The target is a bacterial protein containing a polymerase nucleotidyl transferase domain. Its binding site is a mostly helical face mixing hydrophobic and charged side chains, bordered by strands and loops. The starting binder is an 88-residue helical miniprotein.

Target sequence: MKPSEALIANRVAIRRIVELHRAGNARIFGSVLRGEDTDASDLDILVDPTPQTTLFDIGAIRHELSKLLGVPVDVLTPNALPDTFRAAILDQAQAI

Starting binder: MEEKRRLVREFRELVEEFRSLPPEERLKVVRLMMGPRASEREVEAALEGDGEFYDEAMEFLESVEEEGLPEEMVRRKRDFLRELLREL

Structure prediction before any mutation:
């Protein structure tokens, strides 16, 4: 199954899981955003943390979404994005 | 309240199980938590100094009492840590 198909089927559940782990504003970027994903692609998700959000929260989101969707999921915060690409990714990312 | 306290106790027990693991297994747990894009250096740093997995887990437990975090959040964190440890 492609990540884009898994995303479309599960938008509400994805947002809920993000919110249950102290994060918000879930967005996609990468190959799924560009319509270029394959069965081998990861689903790349960007979330906004709060001041209290920890790596444990981000890890839990990544784990739960991977299980829910049955595809590899990467979950990043803006500060975790490579400096070179951060502004472009933030400008282009689209809400889930 | 009794369910939340049970979940906190179970989470704390799982944190202690993590701390009792050999160093190689502790790294494996942190690597699973941080995901496939984390470098080896980032994983090692998360076990040292700021950002250590143990310190962040204990900070979460402190927040449960101080901020009144919801029971559902505590349950999901307990489940997450339990599943990480079972992947060993």

All structures and binding effects here are computed rather than measured, so they may be mistaken. Each trial edits the binder and is compared with the baseline, the best design so far.

## Trial 1: positions 37, 53 and 76

The edits are p.Arg37Asn, p.Phe53Asp and p.Arg76Phe. The binder's Arg37 forms salt bridges with target Asp44 and Asp74, Phe53 rests on target Phe56, and Arg76 lies along target Leu20 and His21 while pairing with Glu64.

The combination ranks far worse. The pose shifts, neither Asn37 nor Phe76 can maintain the salt bridges, and Asp53 meets target Thr54 instead of Phe56. Lost charge pairing and lost hydrophobic cover could both contribute.

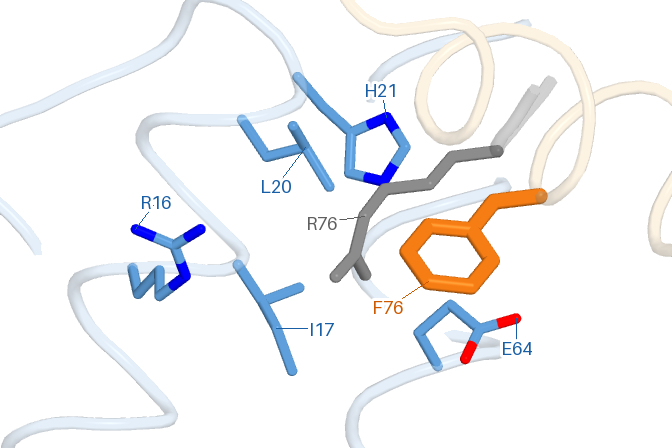
The p.Arg76Phe edit near target Leu20, His21 and Glu64, with the old side chain gray, the new one orange and target residues blue. These views use one predicted model apiece and draw its polar contacts as dashes; some don't hold up in repeat predictions, and the text doesn't count them.

## Trial 2: position 56

In p.Glu56Ser, the outgoing glutamate touches target Thr54 and Leu55 and hydrogen-bonds to the Leu55 backbone.

The edit is predicted to be harmless, without displacing the baseline. Ser56 touches target Thr54 and Phe56, while binder Glu52 reaches Leu55 and binder Glu72 pairs with target Arg16. These gains may offset the lost hydrogen bond.

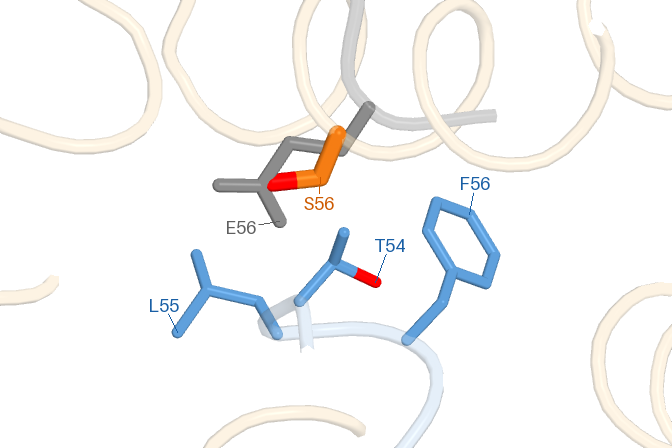
The p.Glu56Ser edit beside target Thr54, Leu55 and Phe56.

## Trial 3: positions 51, 56 and 80

This trial combines p.Gly51Tyr, p.Glu56Ile and p.Phe80Ser. Gly51 has no steady target contact, Glu56 sits by target Thr54 and Leu55, and Phe80 spans target Phe56, Gly59, Ala60 and His63.

The design underperforms badly in silico, and no reliable pose emerges. Removing the broad Phe80 ring is a plausible cause, though the other edits cannot be excluded.

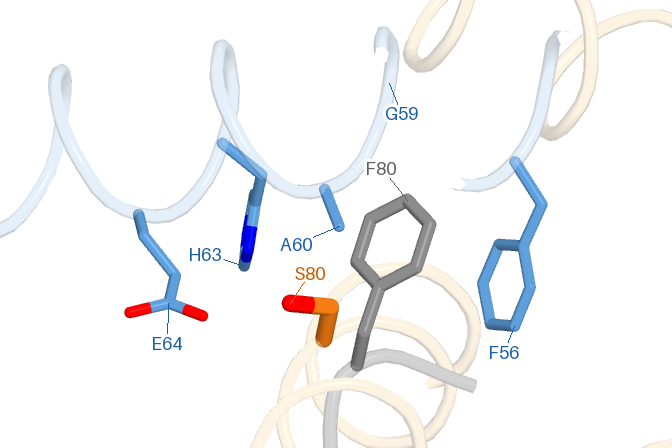
The p.Phe80Ser edit with target Phe56, Gly59, Ala60 and His63.

## Trial 4: positions 67, 80 and 83

Here the edits are p.Glu67Gly, p.Phe80Pro and p.Glu83Leu. Glu67 grazes target Gln52, Phe80 covers the target helix from Phe56 to His63, and Glu83 leans on that histidine.

Together they are predicted to be very harmful, leaving the binder's placement uncertain. Glycine and proline both tend to destabilize helices, so the fold may suffer along with the interface.

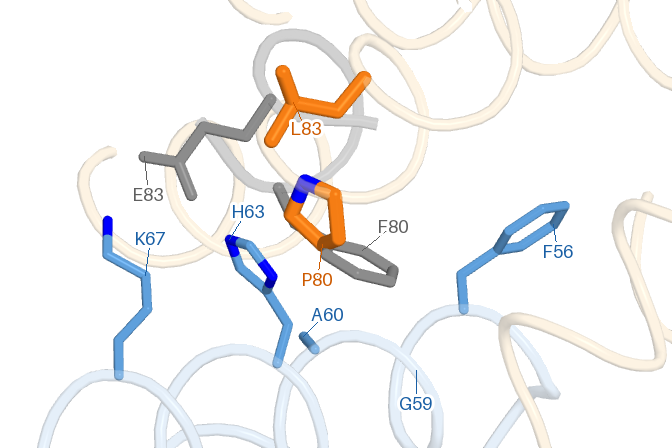
The p.Phe80Pro and p.Glu83Leu edits near target Phe56, His63 and Lys67.

## Trial 5: positions 11, 77 and 80

The edits are p.Phe11Leu, p.Lys77Gln and p.Phe80Ile. Both phenylalanines touch target Phe56, as does Lys77, which also hydrogen-bonds to target His21 and forms a salt bridge with Asp57.

This set is predicted to diminish binding sharply. Leu11 still reaches target Phe56. Gln77 bonds to that residue's backbone but loses His21 and Asp57, while Ile80 trades target Phe56 and Gly59 for Glu64. The charge pair and the flat ring are both likely to be missed.

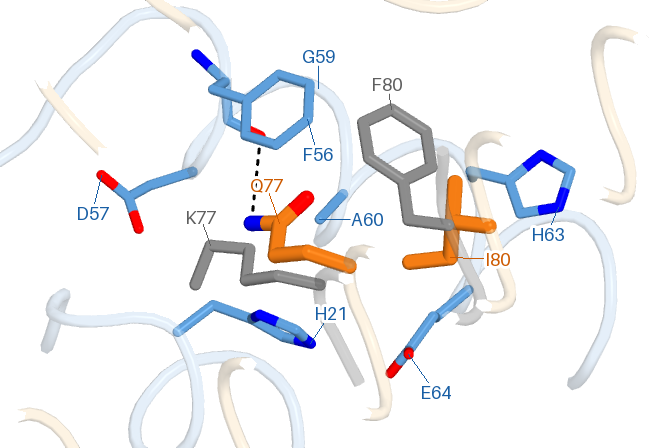
The p.Lys77Gln and p.Phe80Ile edits among target His21, Phe56, Asp57 and His63.

## Trial 6: positions 33, 35 and 67

Next come p.Met33Tyr, p.Gly35Ile and p.Glu67Asn. Met33 nestles against target Leu55 and Phe56, and its backbone bonds to Arg62. Gly35 and Glu67 only brush target Arg62 and Gln52, respectively.

The design ranks worse. Tyr33 and Ile35 merely skim target Arg62, Asn67 has no steady partner, and binder Arg37 loses its salt bridges. The added bulk may dislodge the loop carrying that arginine.

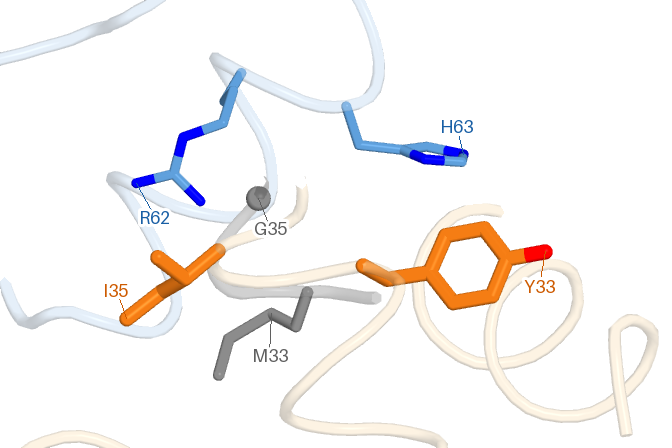
The p.Met33Tyr and p.Gly35Ile edits near target Arg62 and His63, with the old binder laid onto the new pose.

## Trial 7: position 80

The single edit p.Phe80Gly removes the ring lying over target Phe56, Gly59, Ala60 and His63.

It is predicted to be severely harmful, and the model finds no dependable pose. This isolates position 80 as important. The small target residues Gly59 and Ala60 probably leave a shallow hollow for a ring to fill, although glycine may also weaken the binder's helix.

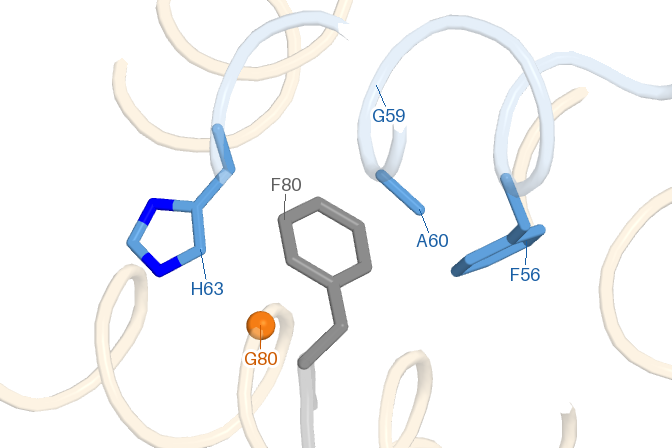
The p.Phe80Gly edit opposite target Phe56, Gly59, Ala60 and His63.

## Trial 8: position 60

With p.Phe60Met, the binder replaces a ring that only just reaches target Arg22.

The variant underperforms in silico. Met60 makes no steady target contact, and binder Lys77 loses its packing against target His21. The ring may support neighboring binder side chains, a role its slight target contact would not reveal.

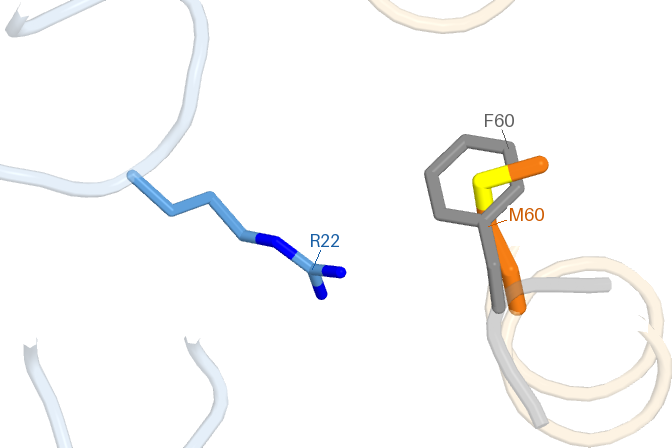
The p.Phe60Met edit near target Arg22.

## Trial 9: positions 37, 63 and 73

The edits are p.Arg37Gln, p.Ser63Thr and p.Met73Lys. Arg37 pairs with target Asp44 and Asp74, Ser63 grazes target Arg22, and Met73 rests against it.

They are predicted to diminish binding greatly. Gln37 touches target Asp74 without a salt bridge, Thr63 changes little, and Lys73 contacts target Leu20 instead of Arg22. Likely costs are removing a positive charge from an acidic patch and adding one near an arginine.

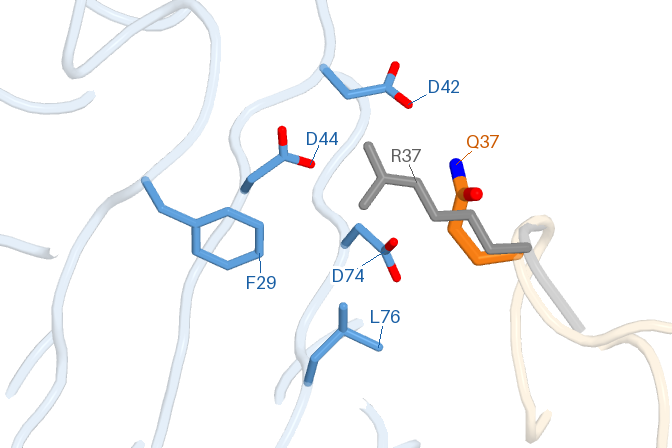
The p.Arg37Gln edit near target Asp44, Asp74 and Leu76.

## Trial 10: positions 32, 33 and 83

This trial makes p.Leu32Met, p.Met33Val and p.Glu83Asp. Leu32 has no steady target contact, Met33 touches target Leu55 and Phe56, and Glu83 leans on target His63.

The combination outperforms in silico and becomes the baseline. Met32 remains off the interface, while Val33 keeps target Leu55 and the backbone bond to Arg62 but releases Phe56. Asp83 gains a hydrogen bond to target His63 and a salt bridge with Lys67. The shorter acid may position its charge better, though its contribution is not isolated.

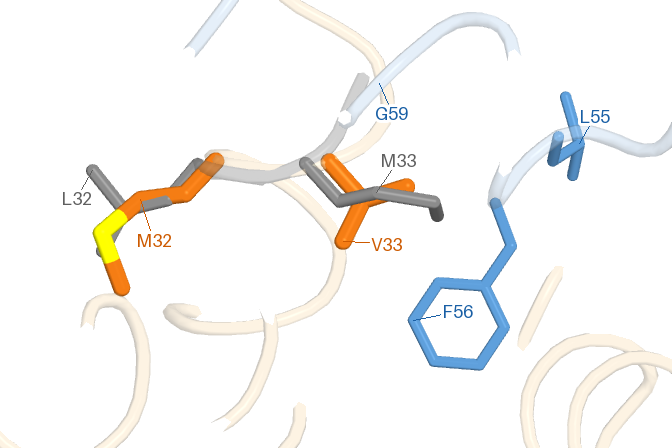
The p.Met33Val and p.Leu32Met edits with target Leu55, Phe56 and Gly59.

## Trial 11: position 57

In p.Ala57Leu, the original methyl group touches target Phe56.

The edit is predicted to boost binding and is carried forward. Leu57 contacts the same ring, and binder Glu56 gains a hydrogen bond to the target's Phe56 backbone. The larger hydrophobic side chain probably fills spare room beside the ring.

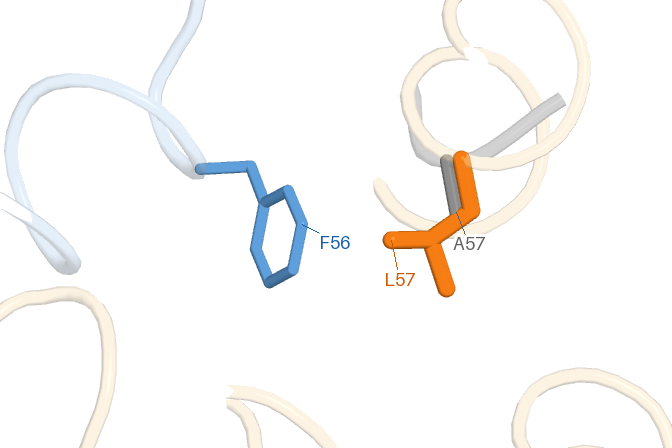
The p.Ala57Leu edit beside target Phe56.

## Trial 12: positions 11, 34 and 76

The edits are p.Phe11Val, p.Met34Phe and p.Arg76Tyr. Phe11 touches target Phe56, Met34 meets target Leu55 and bonds through its backbone to Arg62, and Arg76 contacts target Leu20, His21 and Glu64.

The result ranks far worse, with no trustworthy pose. A cavity at position 11, crowding at 34 or altered pairing at 76 are all possible, but there are no contacts to distinguish them.

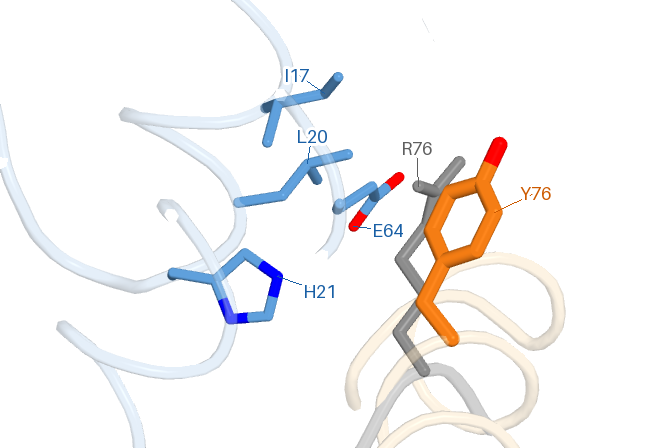
The p.Arg76Tyr edit near target Leu20, His21 and Glu64.

## Trial 13: position 60

The edit p.Phe60Arg puts a charge in place of the ring that brushes target Arg22.

It is predicted to be strongly harmful. Arg60 bonds to the target's Gln52 backbone and forms a salt bridge with Asp57. However, binder Phe53 leaves target Phe56, and binder Glu56 and Lys77 lose hydrogen bonds to target Phe56 and His21. As with methionine, the neighbors suffer, suggesting that Phe60 helps organize the binding face.

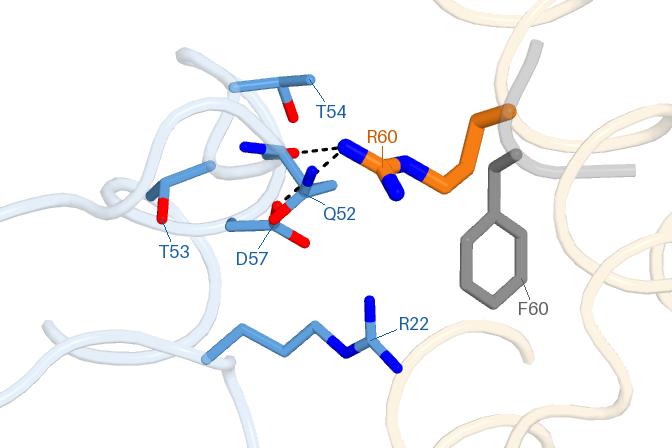
The p.Phe60Arg edit with target Arg22, Gln52 and Asp57.

## Trial 14: positions 57, 72 and 80

This trial joins p.Leu57Asn, p.Glu72Lys and p.Phe80Ile. Leu57 and Phe80 both contact target Phe56, and Glu72 lies against target Leu20.

The design underperforms by a wide margin in silico, and its pose is unresolved. Making one partner of target Phe56 polar while shrinking another plausibly undermines the hydrophobic center. The charge reversal may add to this.

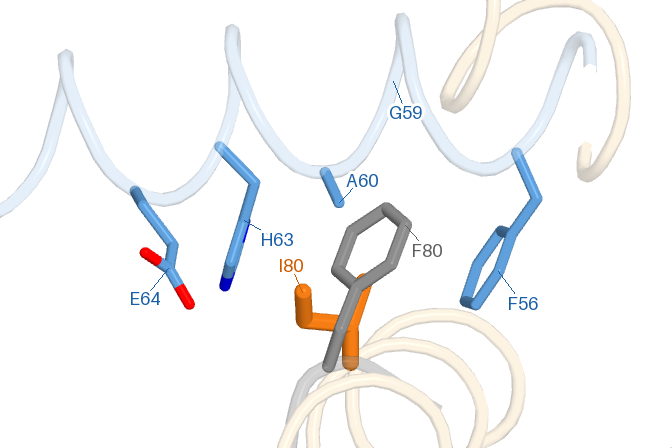
The p.Phe80Ile edit opposite target Phe56, Gly59, Ala60 and His63.

## Trial 15: positions 56, 57 and 77

The edits are p.Glu56Tyr, p.Leu57Val and p.Lys77Arg. Glu56 bonds to the target backbone at Leu55 and Phe56, Leu57 touches Phe56, and Lys77 engages target His21, Phe56, Asp57 and Ala60.

A large loss of binding is predicted. Tyr56 still touches target Thr54 and Leu55 but forms neither hydrogen bond, Val57 stays on Phe56, and Arg77 keeps the lysine's partners except Ala60. Since serine was tolerated at 56 on an earlier baseline, lost bonds may not be the whole explanation. Tyrosine's bulk or valine's shorter reach could matter.

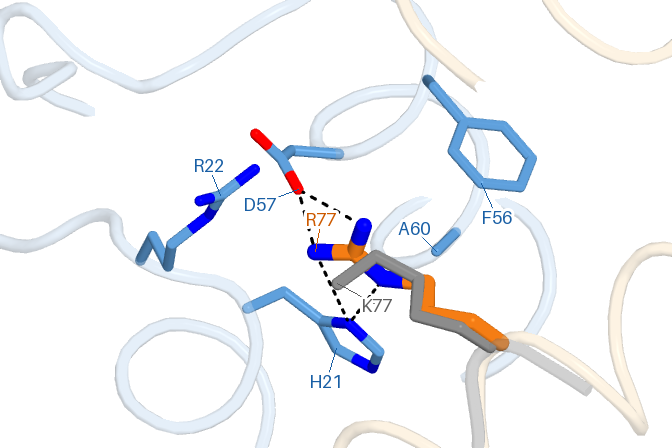
The p.Lys77Arg edit among target His21, Arg22, Phe56 and Asp57.

## Trial 16: positions 53, 76 and 80

Here the edits are p.Phe53Leu, p.Arg76His and p.Phe80Tyr. Phe53 touches target Phe56, Arg76 lies by target Leu20 and His21 and pairs with Glu64, and Phe80 covers target Gly59 and its neighbors.

The set is predicted to be helpful and becomes the baseline. Leu53 retains target Phe56, and binder Val33 now reaches it too. His76 keeps target Leu20 and exchanges the Glu64 salt bridge for a hydrogen bond. Tyr80 preserves the ring's contacts and bonds to the target's Gly59 backbone. That added bond is an appealing explanation, but the edits share the credit.

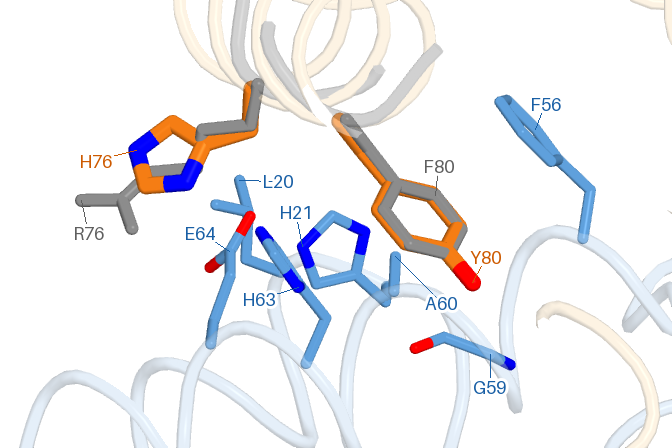
The p.Phe80Tyr and p.Arg76His edits with target Leu20, Phe56, Gly59, His63 and Glu64.

## Trial 17: positions 53, 72 and 84

The edits are p.Leu53Ala, p.Glu72Gln and p.Leu84Ile. Leu53 rests on target Phe56, Leu84 grazes it, and Glu72 touches target Leu20.

This design ranks much worse. Each replacement keeps its partner, yet binder Phe11 and Glu56 lose their links to target Phe56, and binder Glu52 leaves Leu55. The smaller Ala53 may loosen the whole cluster.

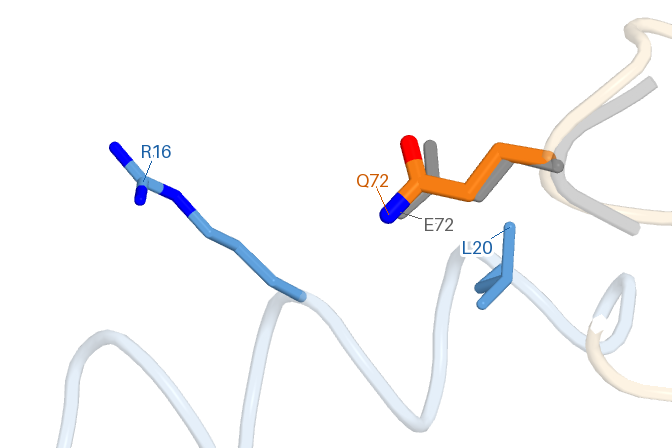
The p.Glu72Gln edit near target Arg16 and Leu20.

## Trial 18: positions 34, 56 and 80

This trial makes p.Met34Ser, p.Glu56Tyr and p.Tyr80Ile. Met34 touches target Leu55, Glu56 bonds to the target backbone at Leu55 and Phe56, and Tyr80 covers and bonds to target Gly59.

The edits are predicted to diminish binding substantially. Ser34 hardly reaches target Leu55, Tyr56 lacks the backbone bonds, and Ile80 loses target Phe56 and Gly59. Thinner packing and fewer hydrogen bonds probably act together.

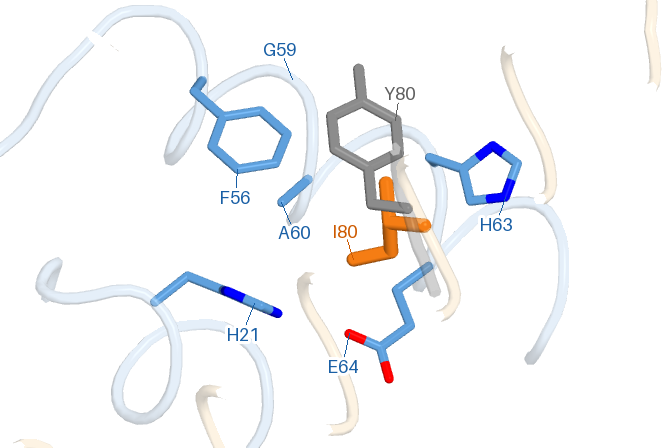
The p.Tyr80Ile edit near target Phe56, Gly59, Ala60, His63 and Glu64.

## What the target wants

The best design comes from trial 16. It carries p.Leu32Met, p.Met33Val, p.Phe53Leu, p.Ala57Leu, p.Arg76His, p.Phe80Tyr and p.Glu83Asp, and it ranks far better than the start, with a confidently predicted interface.

Final binder: MEEKRRLVREFRELVEEFRSLPPEERLKVVRMVMGPRASEREVEAALEGDGELYDELMEFLESVEEEGLPEEMVRHKRDYLRDLLREL

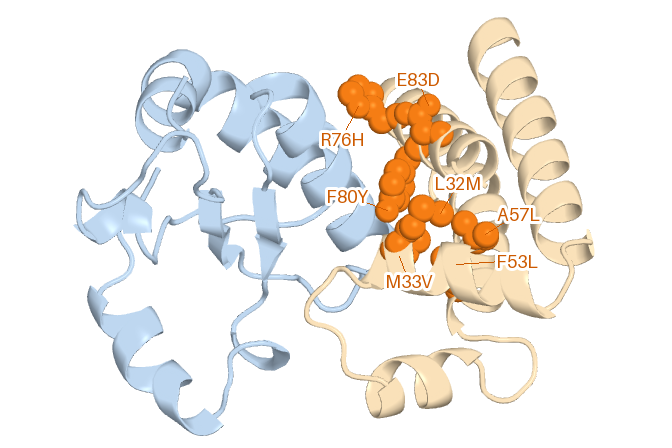
The final complex, with the target pale blue, the binder pale orange and side chains that differ from the start as orange spheres.

The predictions favor a hydrophobic enclosure for target Leu55 and Phe56, built from binder Phe11, Val33, Met34, Leu53 and Leu57. Binder position 80 needs an aromatic ring across target Gly59 and Ala60, with tyrosine adding a backbone hydrogen bond. The clearest single-edit evidence supports leucine over alanine at 57, a ring over glycine at 80, and keeping Phe60 despite its slight target contact.

Around this center, the predictions favor complementary polar groups: binder Arg37 at target Asp44 and Asp74, Lys77 at target His21 and Asp57, His76 at target Glu64, and Asp83 at target His63 and Lys67. These preferences rest on combined edits and are less certain. Binder position 56 accepts glutamate or, on the starting design, serine.

The changes to avoid, on these predictions, are losing the ring at binder position 60 or 80, neutralizing 37 or 77, placing bulky hydrophobic groups at 56, and putting very small or polar side chains at 53 or 57. A new salt bridge is no assurance of progress if the contacts around it are disturbed.